# Minibinder swaps against a Rhodobacterales LuxR-like autoinducer-binding domain protein

Target sequence: MPELSKIKSHLETMEAMSPSGFAIAFHIRLTSPDFLFQTYPKAWTDTYSEKGYVMVDPIVRWGLSETGSKRWSSLKHLDDHDIFAQSQEHEMGFGVAISTETDGSRSVAGFARNDREFTDEEIEELSRCVKHLHDLTASKTGMSDDLRARLHDLSVKMTHQ

Starting binder: MYSEEELRELRIRLYRLKLLWAAVMLDFYERNSPDPEAVERIKRAIRQKVEEYREKIRAIREQ

Predicted complex (target, then binder):
């Protein structure tokens, strides 16, 4: 499974670059993302899910409308429910949002750390990883049912690692 | 290593997150689409996915 191995490699790179974890919603089309990966602290993901914070998350609101990258500090004006202040209490004091789009299919990601802002070079590297993963997971007619099932299983297993 | 029961719970949580995303997308298209007929087709597609995800959760719970 060379495709799965490449996907795992990029996910491992992103995890190493994001000390407080990350979350990616891949291929948000008409209804929901095809794949969801998240490695944020469990207490935060539990709260986020329980309170339905995806409905009010500034990263999601920005990422559905724009592409590129934004540090979380530049998205505070969209944060009506203090999502960033709450995540800061879970050692997620700084972050970057990344959104990419190809052929009407959009992927949105957030990356977190607690010690400092991400540098421009780090954001460029994370953006390349997001783009590569977006492309590797976009093979709708060429993606085997087996690979699709394994990606879904991987997204489940990576949650709360 | 996850037990069988732990894996079932994680899968249920993942489908619940997809249900929340479906609600996000419904709200997004209601606010941002210019064509009422296109909006209705999109809403139908979203509602169909919601039922699919609910059905998958029920199936996992009955295992």
């Amino acid at each position: 499974m060379p495709e799965l191995s490449k996907i795992k490699s990029h996910l491992e790179t992103m995890e190493a670059m994001s000390p407080s974890g990350f979350a990616i919603a891949f291929h948000i089309r008409l209804t929901s993302p095809d794949f969801l990966f998240q490695t944020y602290p469990k207490a935060w993901t539990d709260t986020y899910s329980e309170k339905g914070y995806v409905m009010v998350d500034p990263i999601v609101r920005w990422g559905l409308s724009e592409t590129g990258s934004k540090r979380w500090s530049s998205l505070k004006h969209l944060d009506d429910h203090d999502i960033f202040a709450q995540s800061q209490e879970h050692e997620m004091g700084f972050g970057v949002a990344i959104s990419t789009e190809t052929d009407g299919s959009r992927s949105v990601a957030g990356f977190a750390r607690n010690d400092r802002e991400f540098t421009d070079e780090e954001i460029e590297e994370l953006s390349r990883c997001v783009k590569h993963l977006h492309d590797l997971t976009a093979s709708k007619t060429g993606m085997s049912d087996d690979l699709r099932a394994r990606l879904h299983d991987l997204s489940v297993k990576m949650t709360h690692q | 290593m996850y037990s069988e029961e732990e894996l079932r719970e994680l899968r249920i949580r993942l489908y619940r997150l997809k249900l929340l995303w479906a609600a996000v997308m419904l709200d997004f298209y209601e606010r941002n689409s210019p064509d009422p007929e296109a909006v209705e087709r999109i809403k139908r597609a979203i509602r169909q996915k919601v039922e699919e995800y609910r059905e998958k959760i029920r199936a996992i719970r009955e295992q």

All structures and the effects of every swap were inferred from computer predictions, not measured.

## M25I

M25I, in the binder's first helix, came out level with the starting design and was not kept. Methionine had rested against target I28, T31 and L64. Isoleucine held the first two and traded L64 for target L30 and S32, an apparently even exchange.

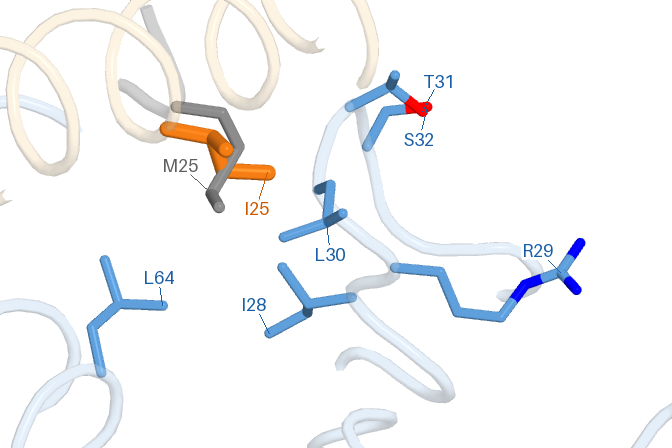
M25I near target I28, L30, T31, S32 and L64, with the old side chain gray, the new one orange and target residues blue. Throughout, dashed lines are the polar contacts of just the one model drawn; the description keeps to bonds found in a majority of the models.

## F28V

F28V fell far behind in the prediction and was dropped. The phenylalanine, on the first helix, had lain against target L64. Valine may be too short to supply that hydrophobic contact, although the mutant could not be placed reliably enough to tell.

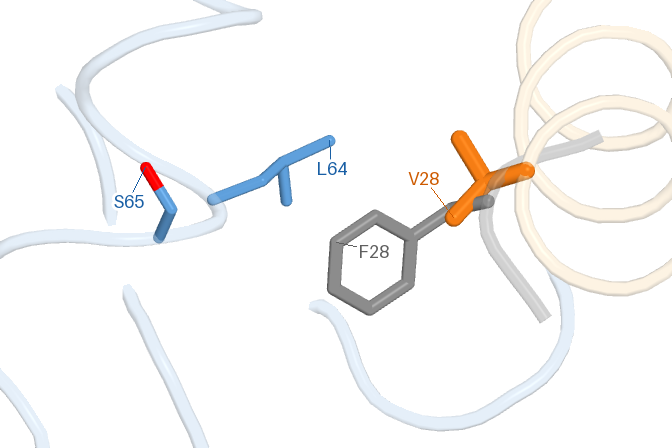
F28V beside target L64 and S65.

## L14Y + L20H

The first-helix pair L14Y + L20H made no real difference, so the starting design stayed. Tyrosine kept leucine's contact with target V156 and also reached L36, H152 and S155, while histidine took over the contacts with target G52 and V54. Losses between binder Y2 and target T159, and binder L10 and target V156, may have offset the gains.

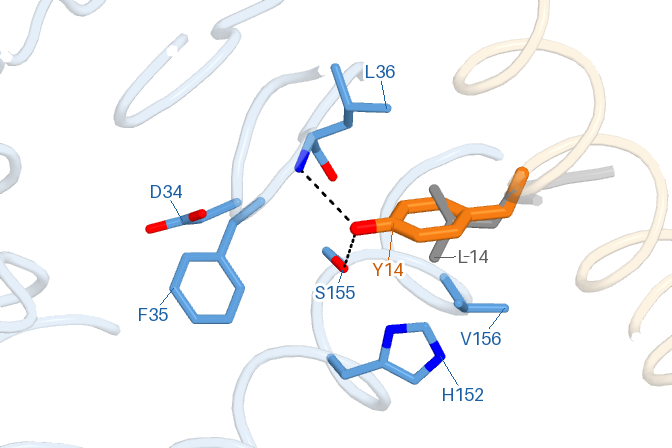
L14Y among target L36, H152, S155 and V156.

## M25H + K49L

With M25H + K49L, the mutant came out far behind and was discarded. Binder M25 had touched target I28, T31 and L64, and K49, on the second helix, had also leaned on T31. No dependable arrangement emerged for the mutant. A polar ring may suit methionine's largely hydrophobic site poorly, but neither swap was tested alone.

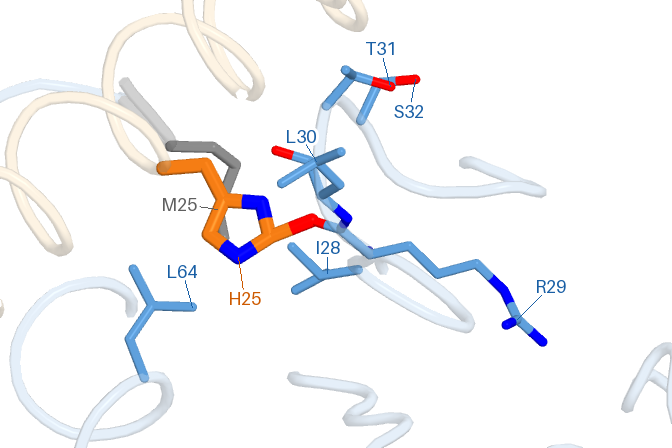
M25H with target I28, T31 and L64.

## Y2I + L17K + K49R

Y2I + L17K + K49R finished about even and was not adopted. In the binder's N-terminal loop, isoleucine touched target H160, giving up tyrosine's contact with target K157 and its hydrogen bond to the T159 backbone. Binder K17 exchanged a contact with target S49 for a hydrogen bond to Q38, and binder R49 added a hydrogen bond to target T31 and a salt bridge to D34. Meanwhile, binder L20 lost target G52 and V54, so the new polar links came with losses elsewhere.

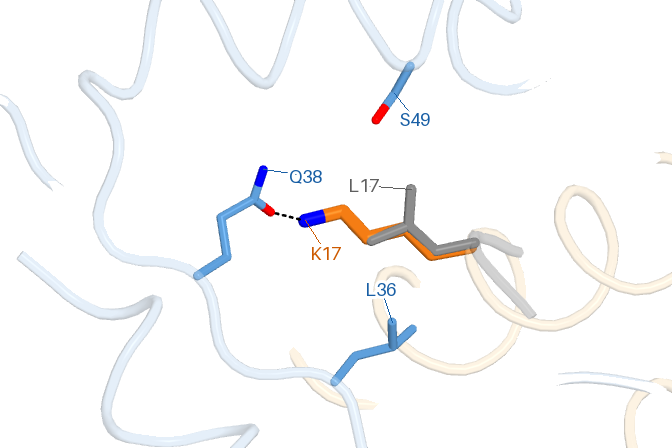
L17K near target L36, Q38 and S49.

## Y2H

Y2H came out ahead in the prediction and became the working design. Like tyrosine, histidine lay against target K157 and hydrogen-bonded to the T159 backbone. Elsewhere, binder L17 gained target L36 and binder L14 lost target V156. These contacts did not clearly explain the improvement.

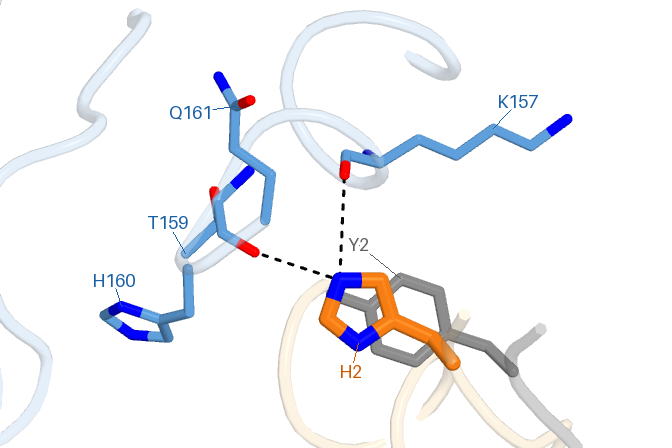
Y2H alongside target K157, T159 and H160.

## A45G + Y53R

The second-helix swaps A45G + Y53R landed behind the working design and were dropped. Binder position 45 still only grazed target T31, and arginine preserved tyrosine's hydrogen bond to target S32. The contacts offered no explanation, though glycine's flexibility or the missing aromatic ring may have unsettled the helix.

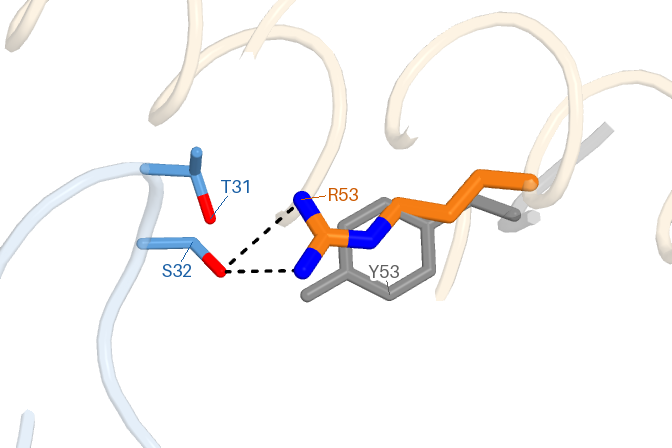
Y53R next to target T31 and S32.

## D27R

D27R left the prediction essentially unchanged and was not kept. The first-helix aspartate had no consistent partner on the target, whereas the longer arginine reached the backbone of target M55. That hydrogen bond may have been worth little in competition with water.

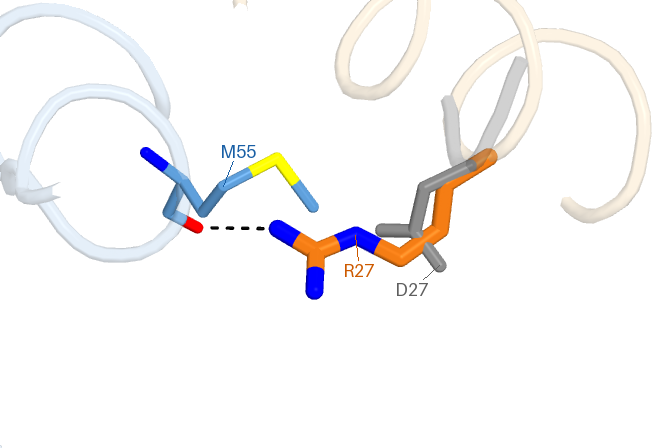
D27R and target M55.

## R13G + V24W

R13G + V24W, both on the first helix, put the mutant far behind, and it was abandoned. Binder R13 had formed a salt bridge with target D46 and hydrogen bonds to T45, while binder V24 had nestled against target V54 and M55. The mutant's placement was too uncertain to interpret. Stripping those polar links, loosening the helix or crowding valine's site could each have contributed.

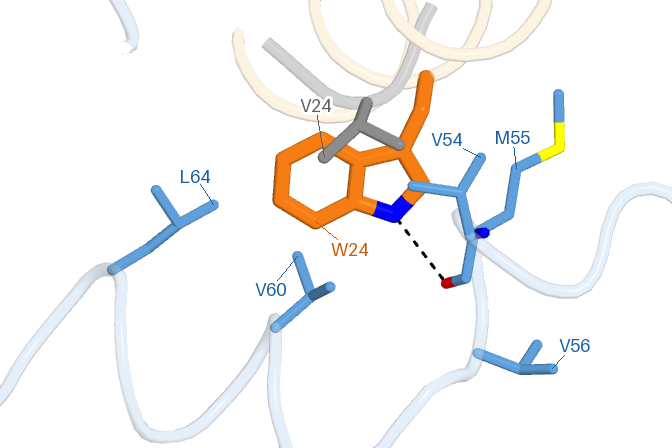
V24W among target V54, M55, V60 and L64.

## A23S

A23S tied with the working design, which stayed as it was. Alanine and serine both touched target M55 from the first helix, suggesting that a small hydroxyl was tolerated there but added nothing.

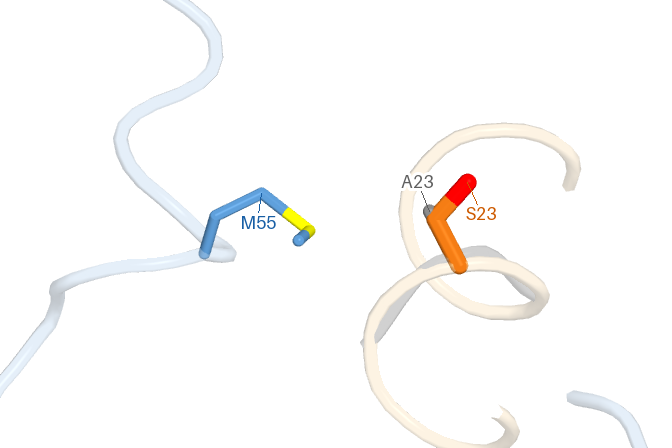
A23S beside target M55.

## R11E

The charge reversal R11E moved ahead in the prediction and was carried forward. In the working design, this first-helix arginine had simply rested on target V156. Glutamate kept that contact and also met target H152, forming a hydrogen bond. Offering the histidine an acceptor plausibly accounted for the gain.

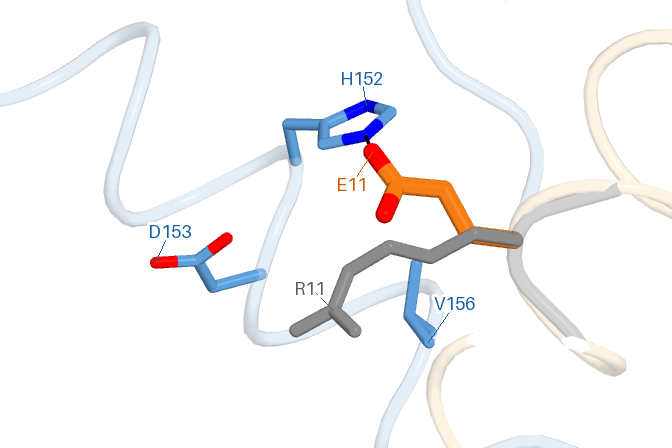
R11E near target H152, D153 and V156.

## L17D

L17D came out ahead and joined the working design. Leucine, midway along the first helix, had been touching target L36 and V54. Aspartate instead hydrogen-bonded to target Q38 and S49, whose side chains can both donate to a carboxylate. These bonds apparently outweighed the lost packing, which included binder K18 and W21 parting from target L36.

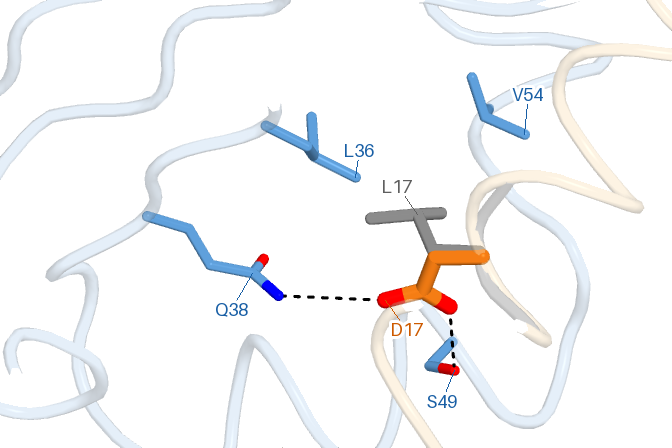
L17D with target L36, Q38, S49 and V54.

## A22G

A22G neither gained nor lost ground and was set aside. This first-helix position made a backbone-to-backbone hydrogen bond with target T31 before and after the swap. Such a bond needs no side chain, which probably made the methyl group dispensable.

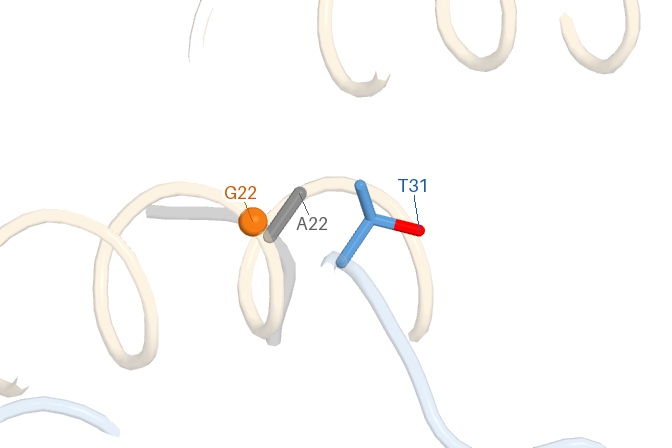
A22G next to target T31.

## M25V + I42V

The prediction placed M25V + I42V ahead, and both swaps were kept. Binder V25 retained target L30 and T31 but no longer reached I28 or L64. On the second helix, V42 settled against target L30, which isoleucine had only brushed. Binder W21, A22 and F28 gained contacts with target L36, T31 and S65, respectively. Smaller side chains may have let the binder seat better, though the credit could not be divided between them.

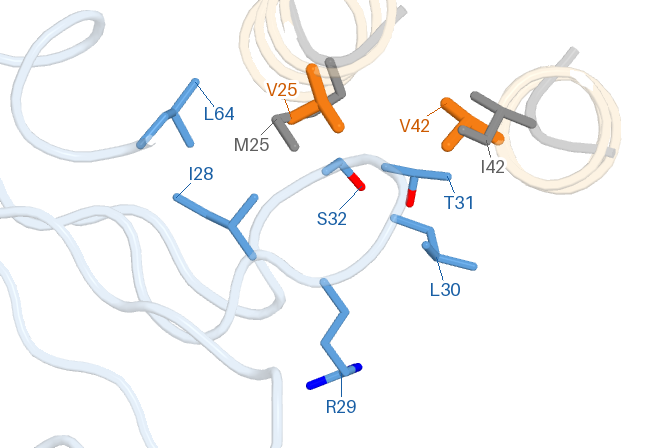
M25V + I42V around target I28, L30, T31 and L64.

## A23L + D27R

A23L + D27R came out level and was not taken up. Leucine touched target M55 as alanine had, and arginine added both packing against M55 and a hydrogen bond to its backbone. As with the earlier single swaps at these positions, changes around this methionine brought no predicted benefit.

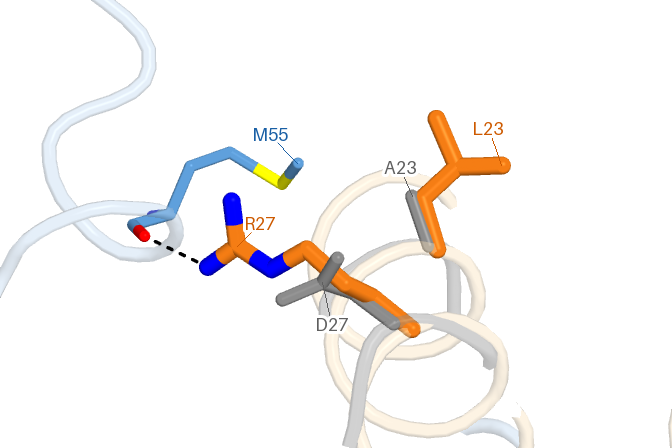
A23L + D27R beside target M55.

## L14N + A22G + I46A

L14N + A22G + I46A pulled ahead and became the working design. Where binder L14 had leaned on target L36, asparagine hydrogen-bonded to that residue's backbone and touched target V156. Binder G22 and second-helix A46 now only skimmed target T31, while binder K18 gained a backbone hydrogen bond to target S32 and contact with P33. Binder Y53 lost its bond to target S32. The new polar links or the reduced bulk near target T31 may have helped, but only A22G had been tried alone, with no clear effect on an earlier design.

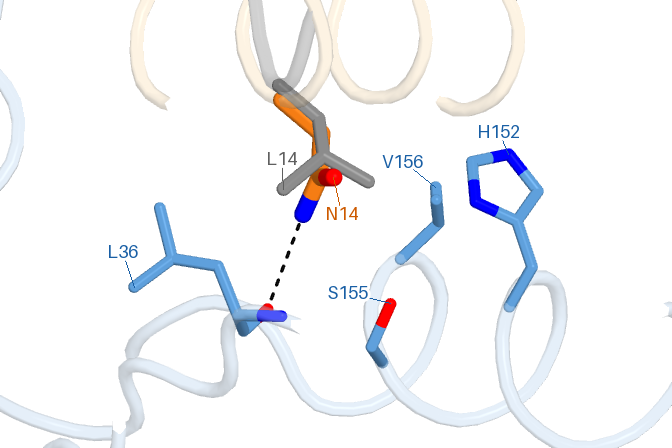
L14N among target L36, H152, S155 and V156.

## R13N + K18H + V25L

The first-helix mutant R13N + K18H + V25L fell behind and was not kept. Asparagine lost arginine's salt bridge to target D46 and found no lasting partner. Histidine stayed against target P33 and L36, but replaced the hydrogen bonds to target S32 and D34 with one to the P33 backbone. Leucine spread beyond target T31 to I28, L30, S32 and L64. The lost polar links may have outweighed that packing, or the added bulk may itself have been unhelpful.

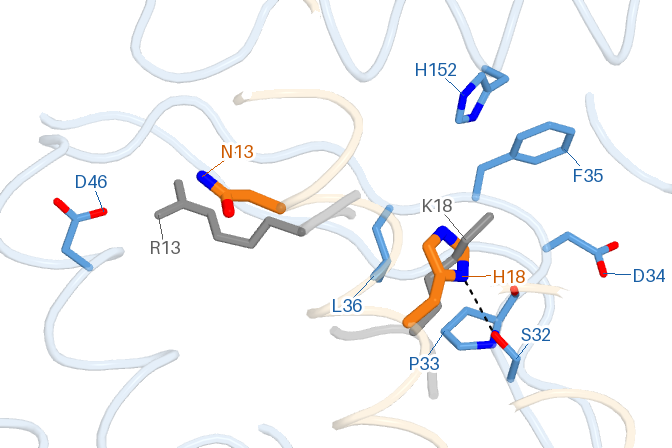
K18H and R13N near target S32, P33, D34, L36 and D46.

## The final design

The best design carried Y2H + R11E + L14N + L17D + A22G + M25V + I42V + I46A. It came out far ahead of the start, with a confidently predicted interface.

Final binder: MHSEEELRELEIRNYRDKLLWGAVVLDFYERNSPDPEAVERVKRAARQKVEEYREKIRAIREQ

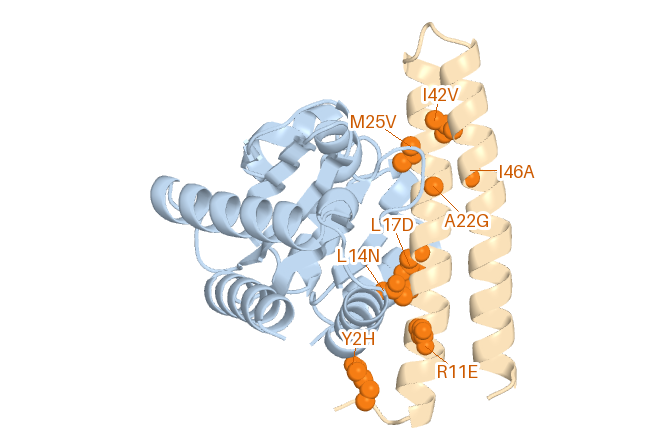
The final complex, with the target pale blue, the binder pale orange and side chains that differ from the start as orange spheres.

## What the target wants from a binder

The predictions favored a hydrophobic core on the binder's first helix. W21, never swapped, lay among target A25, I28, P33, L36, V54, V60 and L64. Binder L20 and V24 covered target V54 and M55, and the large ring of binder F28 met target L64 and S65.

Beside that core, they favored polar side chains: binder H2 at the backbone of target K157 and T159, E11 at target H152, and D17 at target S49. The best design also used binder R13 for a salt bridge to target D46, and binder N14 and K18 for hydrogen bonds to the target backbone, though these positions were only varied in combinations. Near target L30 and T31, smaller residues at binder positions 25, 42 and 46 were favored, again within combined swaps.

The clearest thing to avoid was shrinking binder F28 to valine. M25H + K49L and R13G + V24W were also strongly disfavored, and A45G + Y53R and R13N + K18H + V25L less so. Extra contacts alone, such as those from binder position 27 to target M55, did not ensure better predicted binding.